Side-chain substitutions in an antibody Fv modelled against Cmr5

The surface covered by this antibody Fv is a largely helical face of Cmr5, a CRISPR type III-B/RAMP module-associated protein from Cyanophyceae. Segments from near the two ends of the chain lie together here, presenting aromatic and aliphatic side chains among charged ones. All structures are models, and whether a substitution raises or lowers binding is a computed prediction that no experiment has checked.

Target sequence: MTFDPRTIATPVYEALSGLRTQYNNQDARLKEQKSQAVELYTYLSTWGIMRLKAEETALSQDGKKDVVKKYFACLEQLSEIKNLANSDGLKTLKTLGTDEYLGLTGLGLTVAQEFSFWANAIYHDIKGE

Starting Fv: VH: QVQLQESGPGLVKPSETLSLTCTVSGFSVSNDLLHWVRQAPGKGLEWLGVIVNARYTFYNTPFTSRLTISVDTSKNQFSLKLSSVTAADTAVYYCARLHPFLDHHWGQGTLVTVSS VL: EIVLTQSPDFQSVTPKEKVTITCRASQSVGKFLHWYQQKPDQSPKLLIKHATTLESGIPSRFSGSGSGTDFTLTINSLEAEDAATYYCQQHKTLLRTFGQGTKLEIK

Computed backbone of the complex, before any changes:
């Protein structure tokens, strides 16, 4: 599955701009957000989408959780797979057929690349850790 | 110090292509959100489009078929081309750095008149 | 497309008075709204970012309020130099939009 990157750009821009607006006076949280968004592609390439969904509740740093939650919200919107972004997301992933799971993983890597690009643009002045 | 300066012809004939260049100093065109905005005489501001980190372009809907925004990183410039112009395209054209979270900088604007 | 409608289009005002300009969005933009001031023959100047945050160097008589669809720019105790056209602008979407403008003149 191949998407025009500009089609994916809109929900990603809105997600990251929303996070920065919501937490504008919280430098530590913004640094965590940038760090996670930049790392999403590498994480998915290494560990897979099921493990990233588990991190949504397992991560100790709130700014990283913020980004993982927005990532799955964007992925749900773009994939039209229901109940991916909510608390049932792991169950949803476990029940996908093999072809659906592989297609979602491909889209997921593309969305993660857009998160990295937009994090660098929107958080331009924030130094990551 | 951040500066943006528009340059290009002040007079363009109908049906031809309007071409403007924004020369940027104080930051790299490769790393920012760079906009074109215009204002017809006596009218309000109209957003034309943006180029993001010298990579993605997004255009206002009425202009998607006529507008091109591009970057020349070696000259630290970005440009606007608007094809098939009419008198309705007469306006002051601004280049601008309008990042949602960083300081805003505008060029001083250049009037382009479309006339025979 | 998110349409921004300002009120009023024009207002003639007396120095020292309080002035209120409104901006209404056709759908929610959260806090993703800026206010600009533009004087004749000048580039627009950012006054208020993110609906409520006063930009550095802007006099404290300017303030912004609102979220969602309804926004207000307030000038407490108008000064002669505040005669200008004021625009709201949303940045919730990549496709930016401006309000039609509100022109203030001094009586």
């Amino acid at each position: 599955m191949t998407f025009d990157p500009r089609t994916i750009a809109t929900p990603v821009y809105e997600a990251l701009s929303g996070l920065r607006t919501q937490y504008n006076n919280q430098d530590a949280r913004l640094k965590e957000q940038k760090s996670q968004a930049v790392e999403l592609y590498t994480y998915l390439s290494t560990w897979g989408i099921m493990r990233l969904k588990a991190e949504e509740t397992a991560l100790s740093q709130d700014g990283k959780k913020d980004v993982v939650k927005k990532y799955f919200a964007c992925l749900e919107q773009l994939s039209e797979i229901k109940n991916l972004a909510n608390s049932d997301g792991l169950k949803t992933l476990k029940t996908l057929g093999t072809d659906e799971y592989l297609g979602l993983t491909g889209l997921g890597l593309t969305v993660a690349q857009e998160f990295s690009f937009w994090a660098n643009a929107i958080y331009h002045d924030i130094k990551g850790e | 110090q951040v500066q943006l300066q528009e340059s290009g012809p002040g007079l363009v004939k109908p049906s031809e292509t309007l071409s403007l260049t924004c020369t940027v100093s104080g930051f790299s065109v490769s790393n920012d959100l760079l906009h074109w905005v215009r204002q017809a005489p006596g009218k309000g501001l109209e957003w034309l489009g943006v180029i993001v980190n010298a990579r993605y372009t997004f255009y206002n809907t009425p202009f998607t078929s006529r507008l091109t925004i591009s970057v020349d990183t070696s000259k630290n410039q970005f440009s606007l081309k608007l094809s098939s112009v009419t008198a309705a395209d007469t306006a002051v054209y601004y280049c601008a750095r309008l990042h949602p979270f960083l300081d805003h900088h505008w060029g001083q604007g250049t009037l382009v008149t479309v006339s025979s | 497309e998110i349409v921004l409608t300002q009120s009023p289009d024009f207002q003639s005002v007396t120095p020292k008075e309080k002035v209120t300009i409104t901006c209404r969005a056709s759908q929610s933009v959260g806090k993703f709204l800026h206010w600009y001031q533009q004087k004749p023959d000048q580039s627009p100047k950012l006054l208020i970012k993110h609906a409520t945050t006063l930009e550095s160097g802007i006099p404290s008589r300017f303030s912004g309020s609102g979220s969602g669809t309804d926004f207000t720019l307030t000038i407490n105790s108008l000064e002669a130099e505040d005669a200008a056209t004021y625009y709201c602008q949303q940045h919730k979407t990549l496709l930016r939009t401006f309000g039609q403008g509100t022109k203030l003149e001094i009586k």

Binder residues carry the prefix H: for the heavy chain or L: for the light chain, and residues without a prefix belong to the target. Numbering is sequential along each chain and follows no antibody scheme.

In the starting model, CDR-H2 gathers around Phe117 and Trp118, with H:Tyr56 hydrogen-bonded to Glu114. In CDR-H3, H:His99 forms a hydrogen bond to the backbone of Ala121, and H:Phe101 lies against Ser17, Arg20, Thr21 and Ile122. The light chain covers the region around Tyr13 and Glu14. Each trial is made from, and compared with, the best design so far, called the template. At first this is the starting Fv.

1. L:L94T, in CDR-L3, is predicted to be strongly deleterious. In the template, L:Leu94 rests against Ala9, Tyr13 and Trp118, bridging the two helical segments. Threonine is shorter, branches close to the backbone and carries a hydroxyl, so it probably fills this nonpolar site poorly. The variant cannot be placed reliably on the target, and leucine is kept.

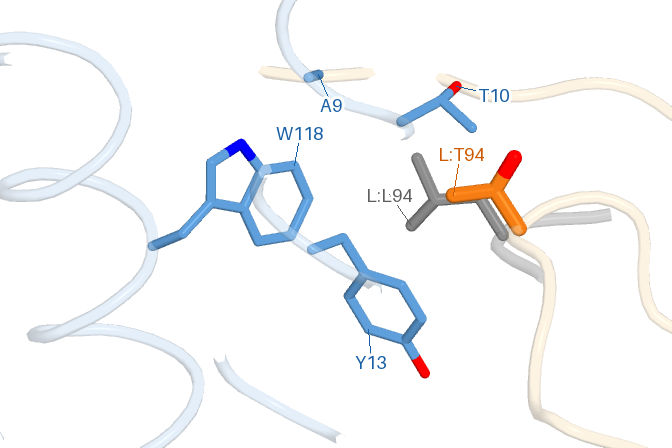
L:L94T overlaid on the template's pose, with the old side chain in gray, the new one in orange, and target residues Ala9, Thr10, Tyr13 and Trp118 in blue. Each close-up shows one of several predicted models, with close polar atoms joined by dashes; the description keeps to bonds found in a majority of the models.

2. H:V52M in CDR-H2 and L:K92Y in CDR-L3 together come out far behind in the prediction. H:Val52 sits against Phe117 and Trp118, while L:Lys92 forms a salt bridge with Glu14. The longer methionine might crowd the aromatic rings, and tyrosine cannot supply the positive charge. With both changed at once and no trustworthy model of the complex, the loss cannot be assigned to either, and neither is retained.

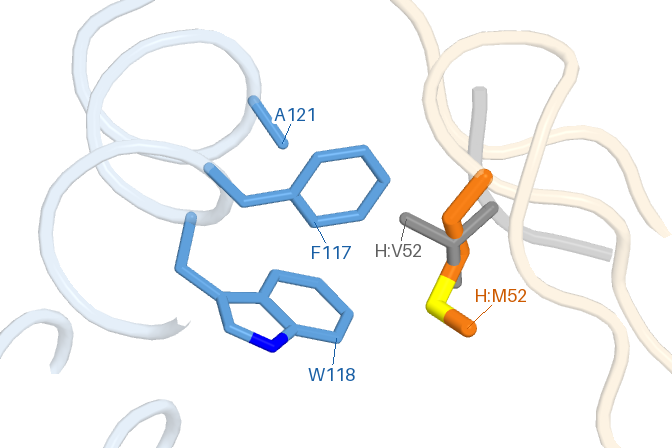
H:V52M beside target residues Phe117, Trp118 and Ala121.

3. H:P100A, in CDR-H3, is expected to hurt binding severely. H:Pro100 only grazes Tyr13, and the alanine variant has no well-defined binding mode, so direct contacts do not explain the loss. Proline restricts backbone rotation, and it may hold the loop in a shape that presents its neighbours H:His99 and H:Phe101 to the target. The template stands.

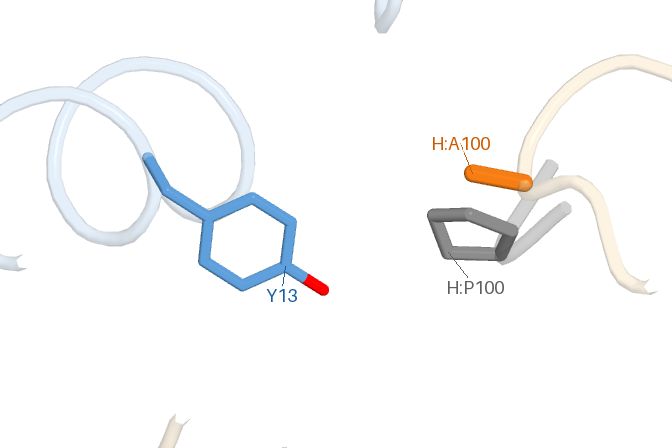
H:P100A overlaid on the template's pose, with target residue Tyr13.

4. H:V52I is predicted to be neutral. Isoleucine touches Phe117 and Trp118 as valine does, while nearby H:Phe58 loses its contact with Trp118. The site seems to accommodate a slightly larger branched side chain without profiting from it, and valine stays.

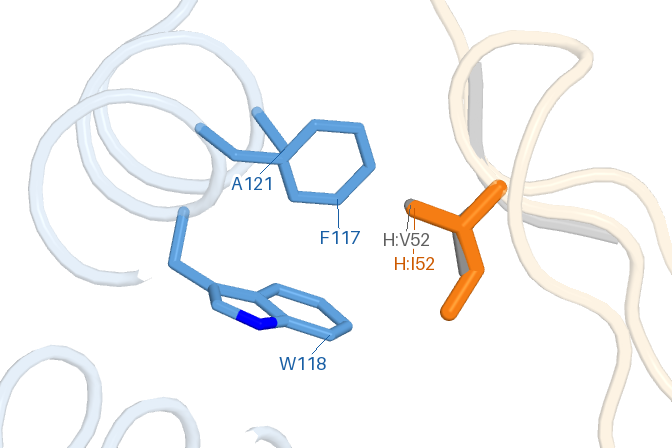
H:V52I with target residues Phe117, Trp118 and Ala121.

5. The CDR-H3 pair H:P100N and H:L102I is predicted to impair binding greatly. In the template, H:Leu102 lies against His124 and Asp125 in a target loop; the variant's placement is too uncertain for its contacts to be read. Given trial 3, removing the proline could be enough to account for the result, and the effect of isoleucine alone is unknown. Both substitutions are discarded.

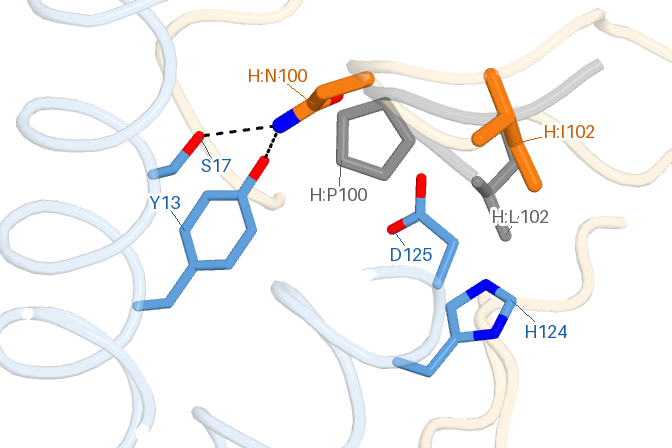
H:P100N and H:L102I with target residues Tyr13, Ser17, His124 and Asp125.

6. With H:R55A, in CDR-H2, the design comes out about level with the template in the prediction. Alanine preserves the contact that arginine makes with Phe117, although L:Leu94 no longer reaches Ala9. This suggests that the contact depends on atoms near the backbone and has little need of arginine's charged tip. The substitution is not adopted.

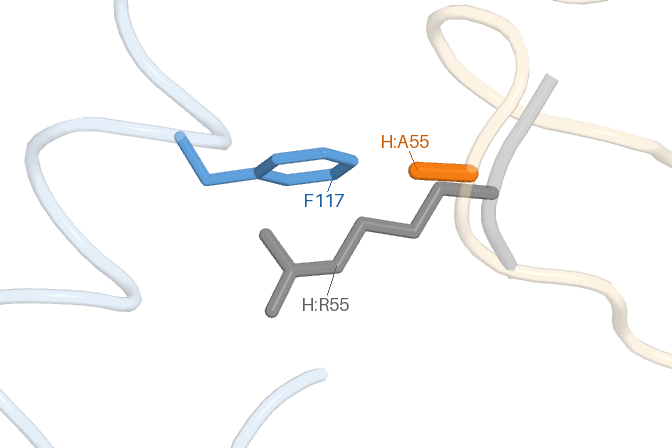
H:R55A next to target residue Phe117.

7. H:R55S is expected neither to help nor to hurt. Serine also keeps the contact with Phe117. A long cationic side chain, a methyl group and a small hydroxyl-bearing one thus fare alike, so the position appears permissive. The template retains arginine.

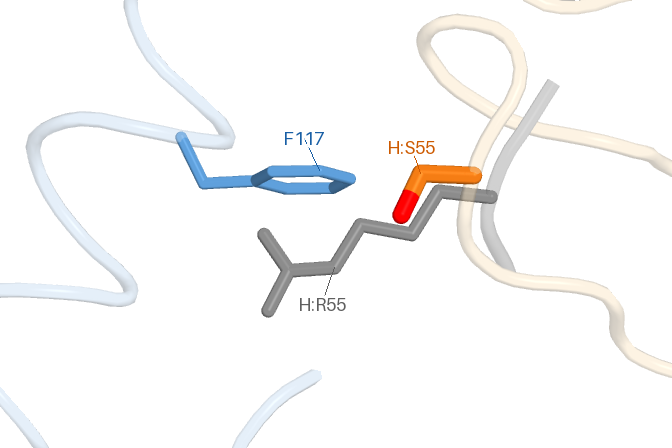
H:R55S next to target residue Phe117.

8. H:P100F falls far behind the template in the prediction. An aromatic ring could in principle enlarge proline's marginal contact with Tyr13, but no dependable arrangement of the complex emerges. That both a small and a large nonpolar replacement fare badly points to loop geometry more than to side-chain size. Proline remains.

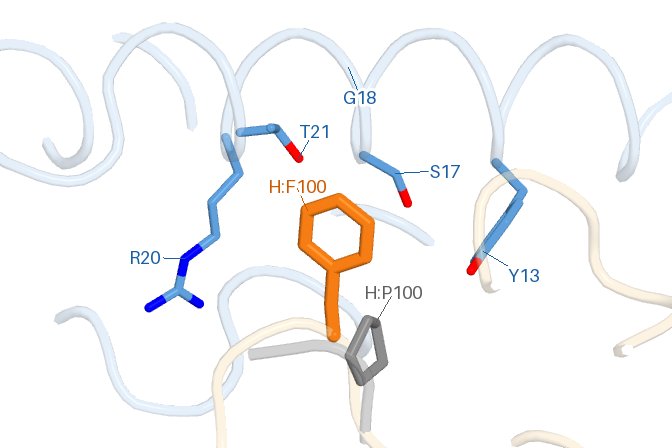
H:P100F overlaid on the template's pose, with target residues Tyr13, Ser17, Gly18, Arg20 and Thr21.

9. H:P100E is predicted to be highly deleterious. Once more the Fv has no settled position on the target. Placing a carboxylate near Tyr13 could carry a desolvation cost, but the simpler inference is the one common to the earlier replacements, that the loop loses proline's constraint. The template is unchanged.

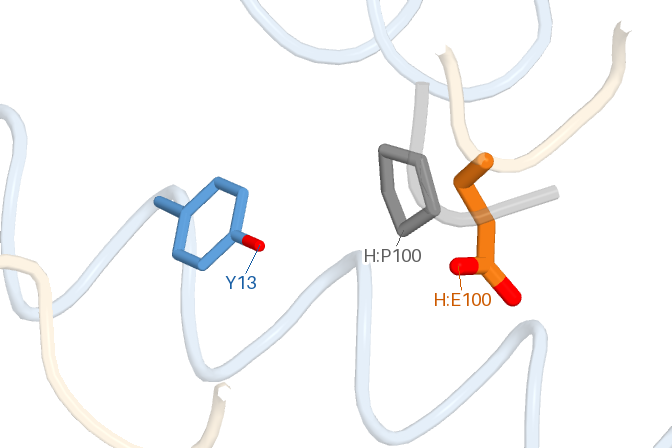
H:P100E overlaid on the template's pose, with target residue Tyr13.

10. For L:K92N, the predicted effect is neutral. The salt bridge to Glu14 disappears, asparagine merely brushes Tyr13 and Glu14, and L:Leu94 loses contact with Ala9. Surface salt bridges often contribute little because water solvates the separated charges well, which may be the case here. Loss of this ion pair alone is therefore unlikely to explain trial 2. Lysine is kept.

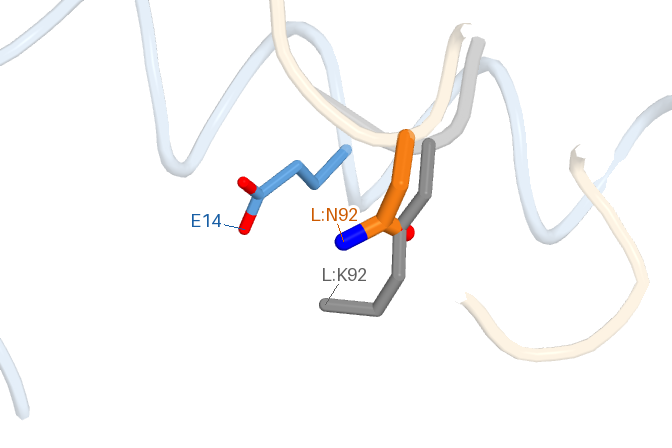
L:K92N with target residue Glu14.

11. L:H91D, in CDR-L3, is predicted to improve binding. Histidine and aspartate both hydrogen-bond to Tyr13 through their own backbone, so that bond does not explain the difference. The new contact appears elsewhere, as H:Pro100 settles against Tyr13. The smaller, acidic side chain may let the loops fit more closely around the tyrosine. This variant becomes the template.

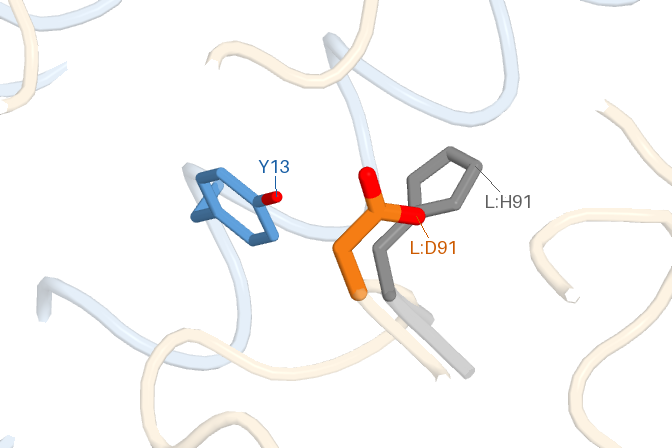
L:H91D with target residue Tyr13.

12. L:F32T in CDR-L1 and L:R96Y in CDR-L3 jointly come out ahead in the prediction. In the current template L:Phe32 lies along Ser17, Gly18 and Thr21, whereas threonine touches only Thr21. L:Arg96 donates a hydrogen bond to Tyr13, which the incoming tyrosine scarcely reaches. These diminished contacts do not account for the gain. Relief of crowding or removal of a partly buried charge is conceivable, but neither substitution is tested alone. Both pass into the template alongside L:H91D.

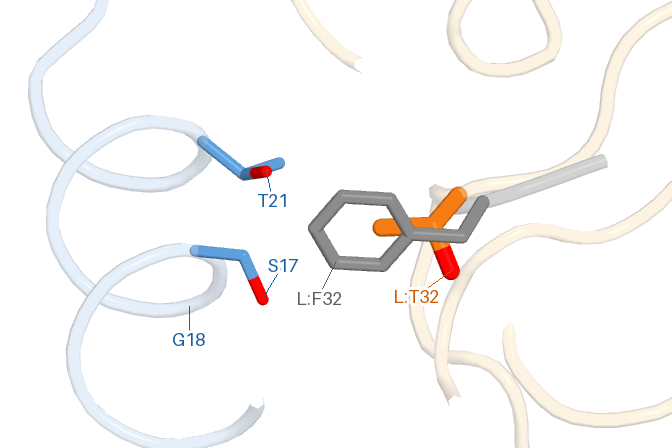
L:F32T with target residues Ser17, Gly18 and Thr21.

13. H:L33F, in CDR-H1, is expected to help. Leucine makes only glancing contact with Ala121, whereas phenylalanine packs against Tyr13, Trp118 and Ala121, and H:Tyr56 gains a contact with Arg6. The larger, flat side chain plausibly fills space that leucine leaves open, burying nonpolar surface on both helical segments at once. The substitution is carried forward.

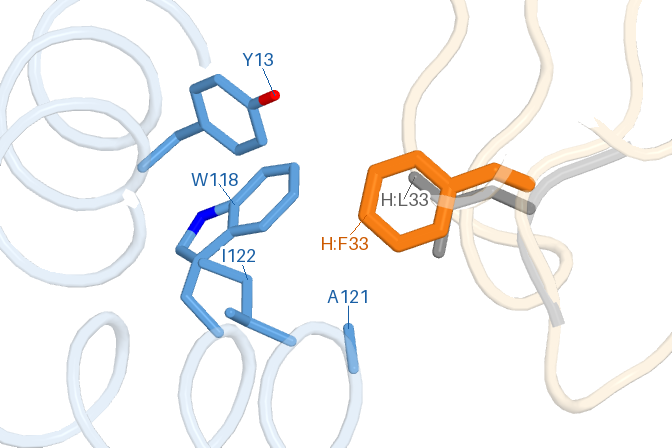
H:L33F among target residues Tyr13, Trp118, Ala121 and Ile122.

14. H:N53D, in CDR-H2, is predicted to leave binding about the same. Asparagine and aspartate are nearly identical in shape, and each rests against Phe117 and Ala121. The contact appears indifferent to the added negative charge. The template keeps asparagine.

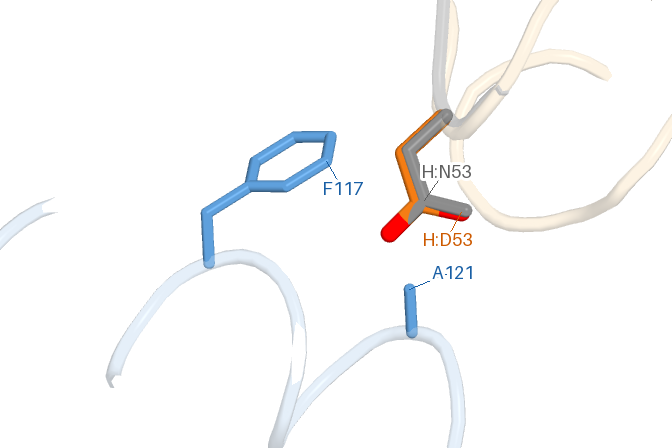
H:N53D with target residues Phe117 and Ala121.

15. H:P100L is predicted to impair binding sharply. Proline lightly touches Tyr13 in the template, but leucine is modelled against Phe117 instead. Meanwhile H:Tyr56 parts from Ala9, H:Phe58 from Arg6 and H:His99 from Ile122. Such scattered changes suggest that the Fv has shifted on the target, consistent with a structural role for the proline. The substitution is rejected.

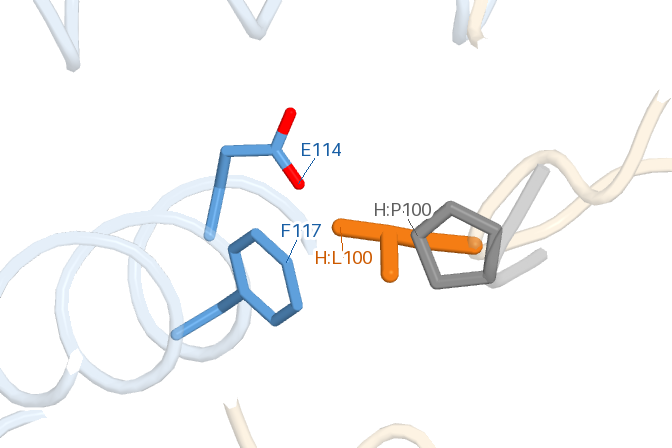
H:P100L with the template overlaid on the variant's pose, showing target residues Glu114 and Phe117.

The best design of the series is the one from trial 13, which carries H:L33F, L:F32T, L:H91D and L:R96Y. It comes out far ahead of the starting Fv in the prediction, and its interface is modelled with confidence.

Final Fv: VH: QVQLQESGPGLVKPSETLSLTCTVSGFSVSNDFLHWVRQAPGKGLEWLGVIVNARYTFYNTPFTSRLTISVDTSKNQFSLKLSSVTAADTAVYYCARLHPFLDHHWGQGTLVTVSS VL: EIVLTQSPDFQSVTPKEKVTITCRASQSVGKTLHWYQQKPDQSPKLLIKHATTLESGIPSRFSGSGSGTDFTLTINSLEAEDAATYYCQQDKTLLYTFGQGTKLEIK

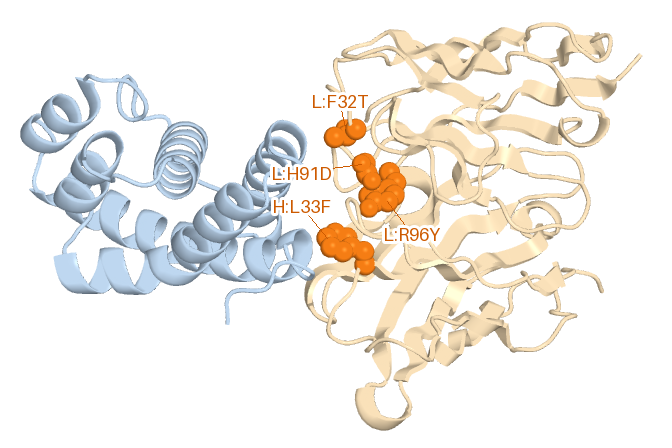
The whole final complex, with the target in pale blue, the binder in pale orange and the side chains that differ from the start as orange spheres.

On this face of Cmr5, the predictions favor nonpolar coverage of Tyr13, Phe117, Trp118 and Ala121. Phenylalanine is preferred to leucine at H:33, leucine is strongly preferred to threonine at L:94, and either valine or isoleucine serves at H:52. Around this core, the rings of H:Tyr56, H:Phe58, H:His99 and H:Phe101 supply further packing, with hydrogen bonds from H:Tyr56 to Glu114 and from H:His99 to the Ala121 backbone. These residues are never varied, so their importance is inferred from contacts alone.

In the light chain, the predictions favor aspartate over histidine at L:91, and threonine at L:32 combined with tyrosine at L:96. Charge seems to matter little at H:53, H:55 and L:92, which offer some freedom. The changes to avoid are threonine at L:94, the pairing of H:V52M with L:K92Y, and above all replacement of H:Pro100. Although that proline makes little contact with the target, every variant lacking it is predicted to bind far less well.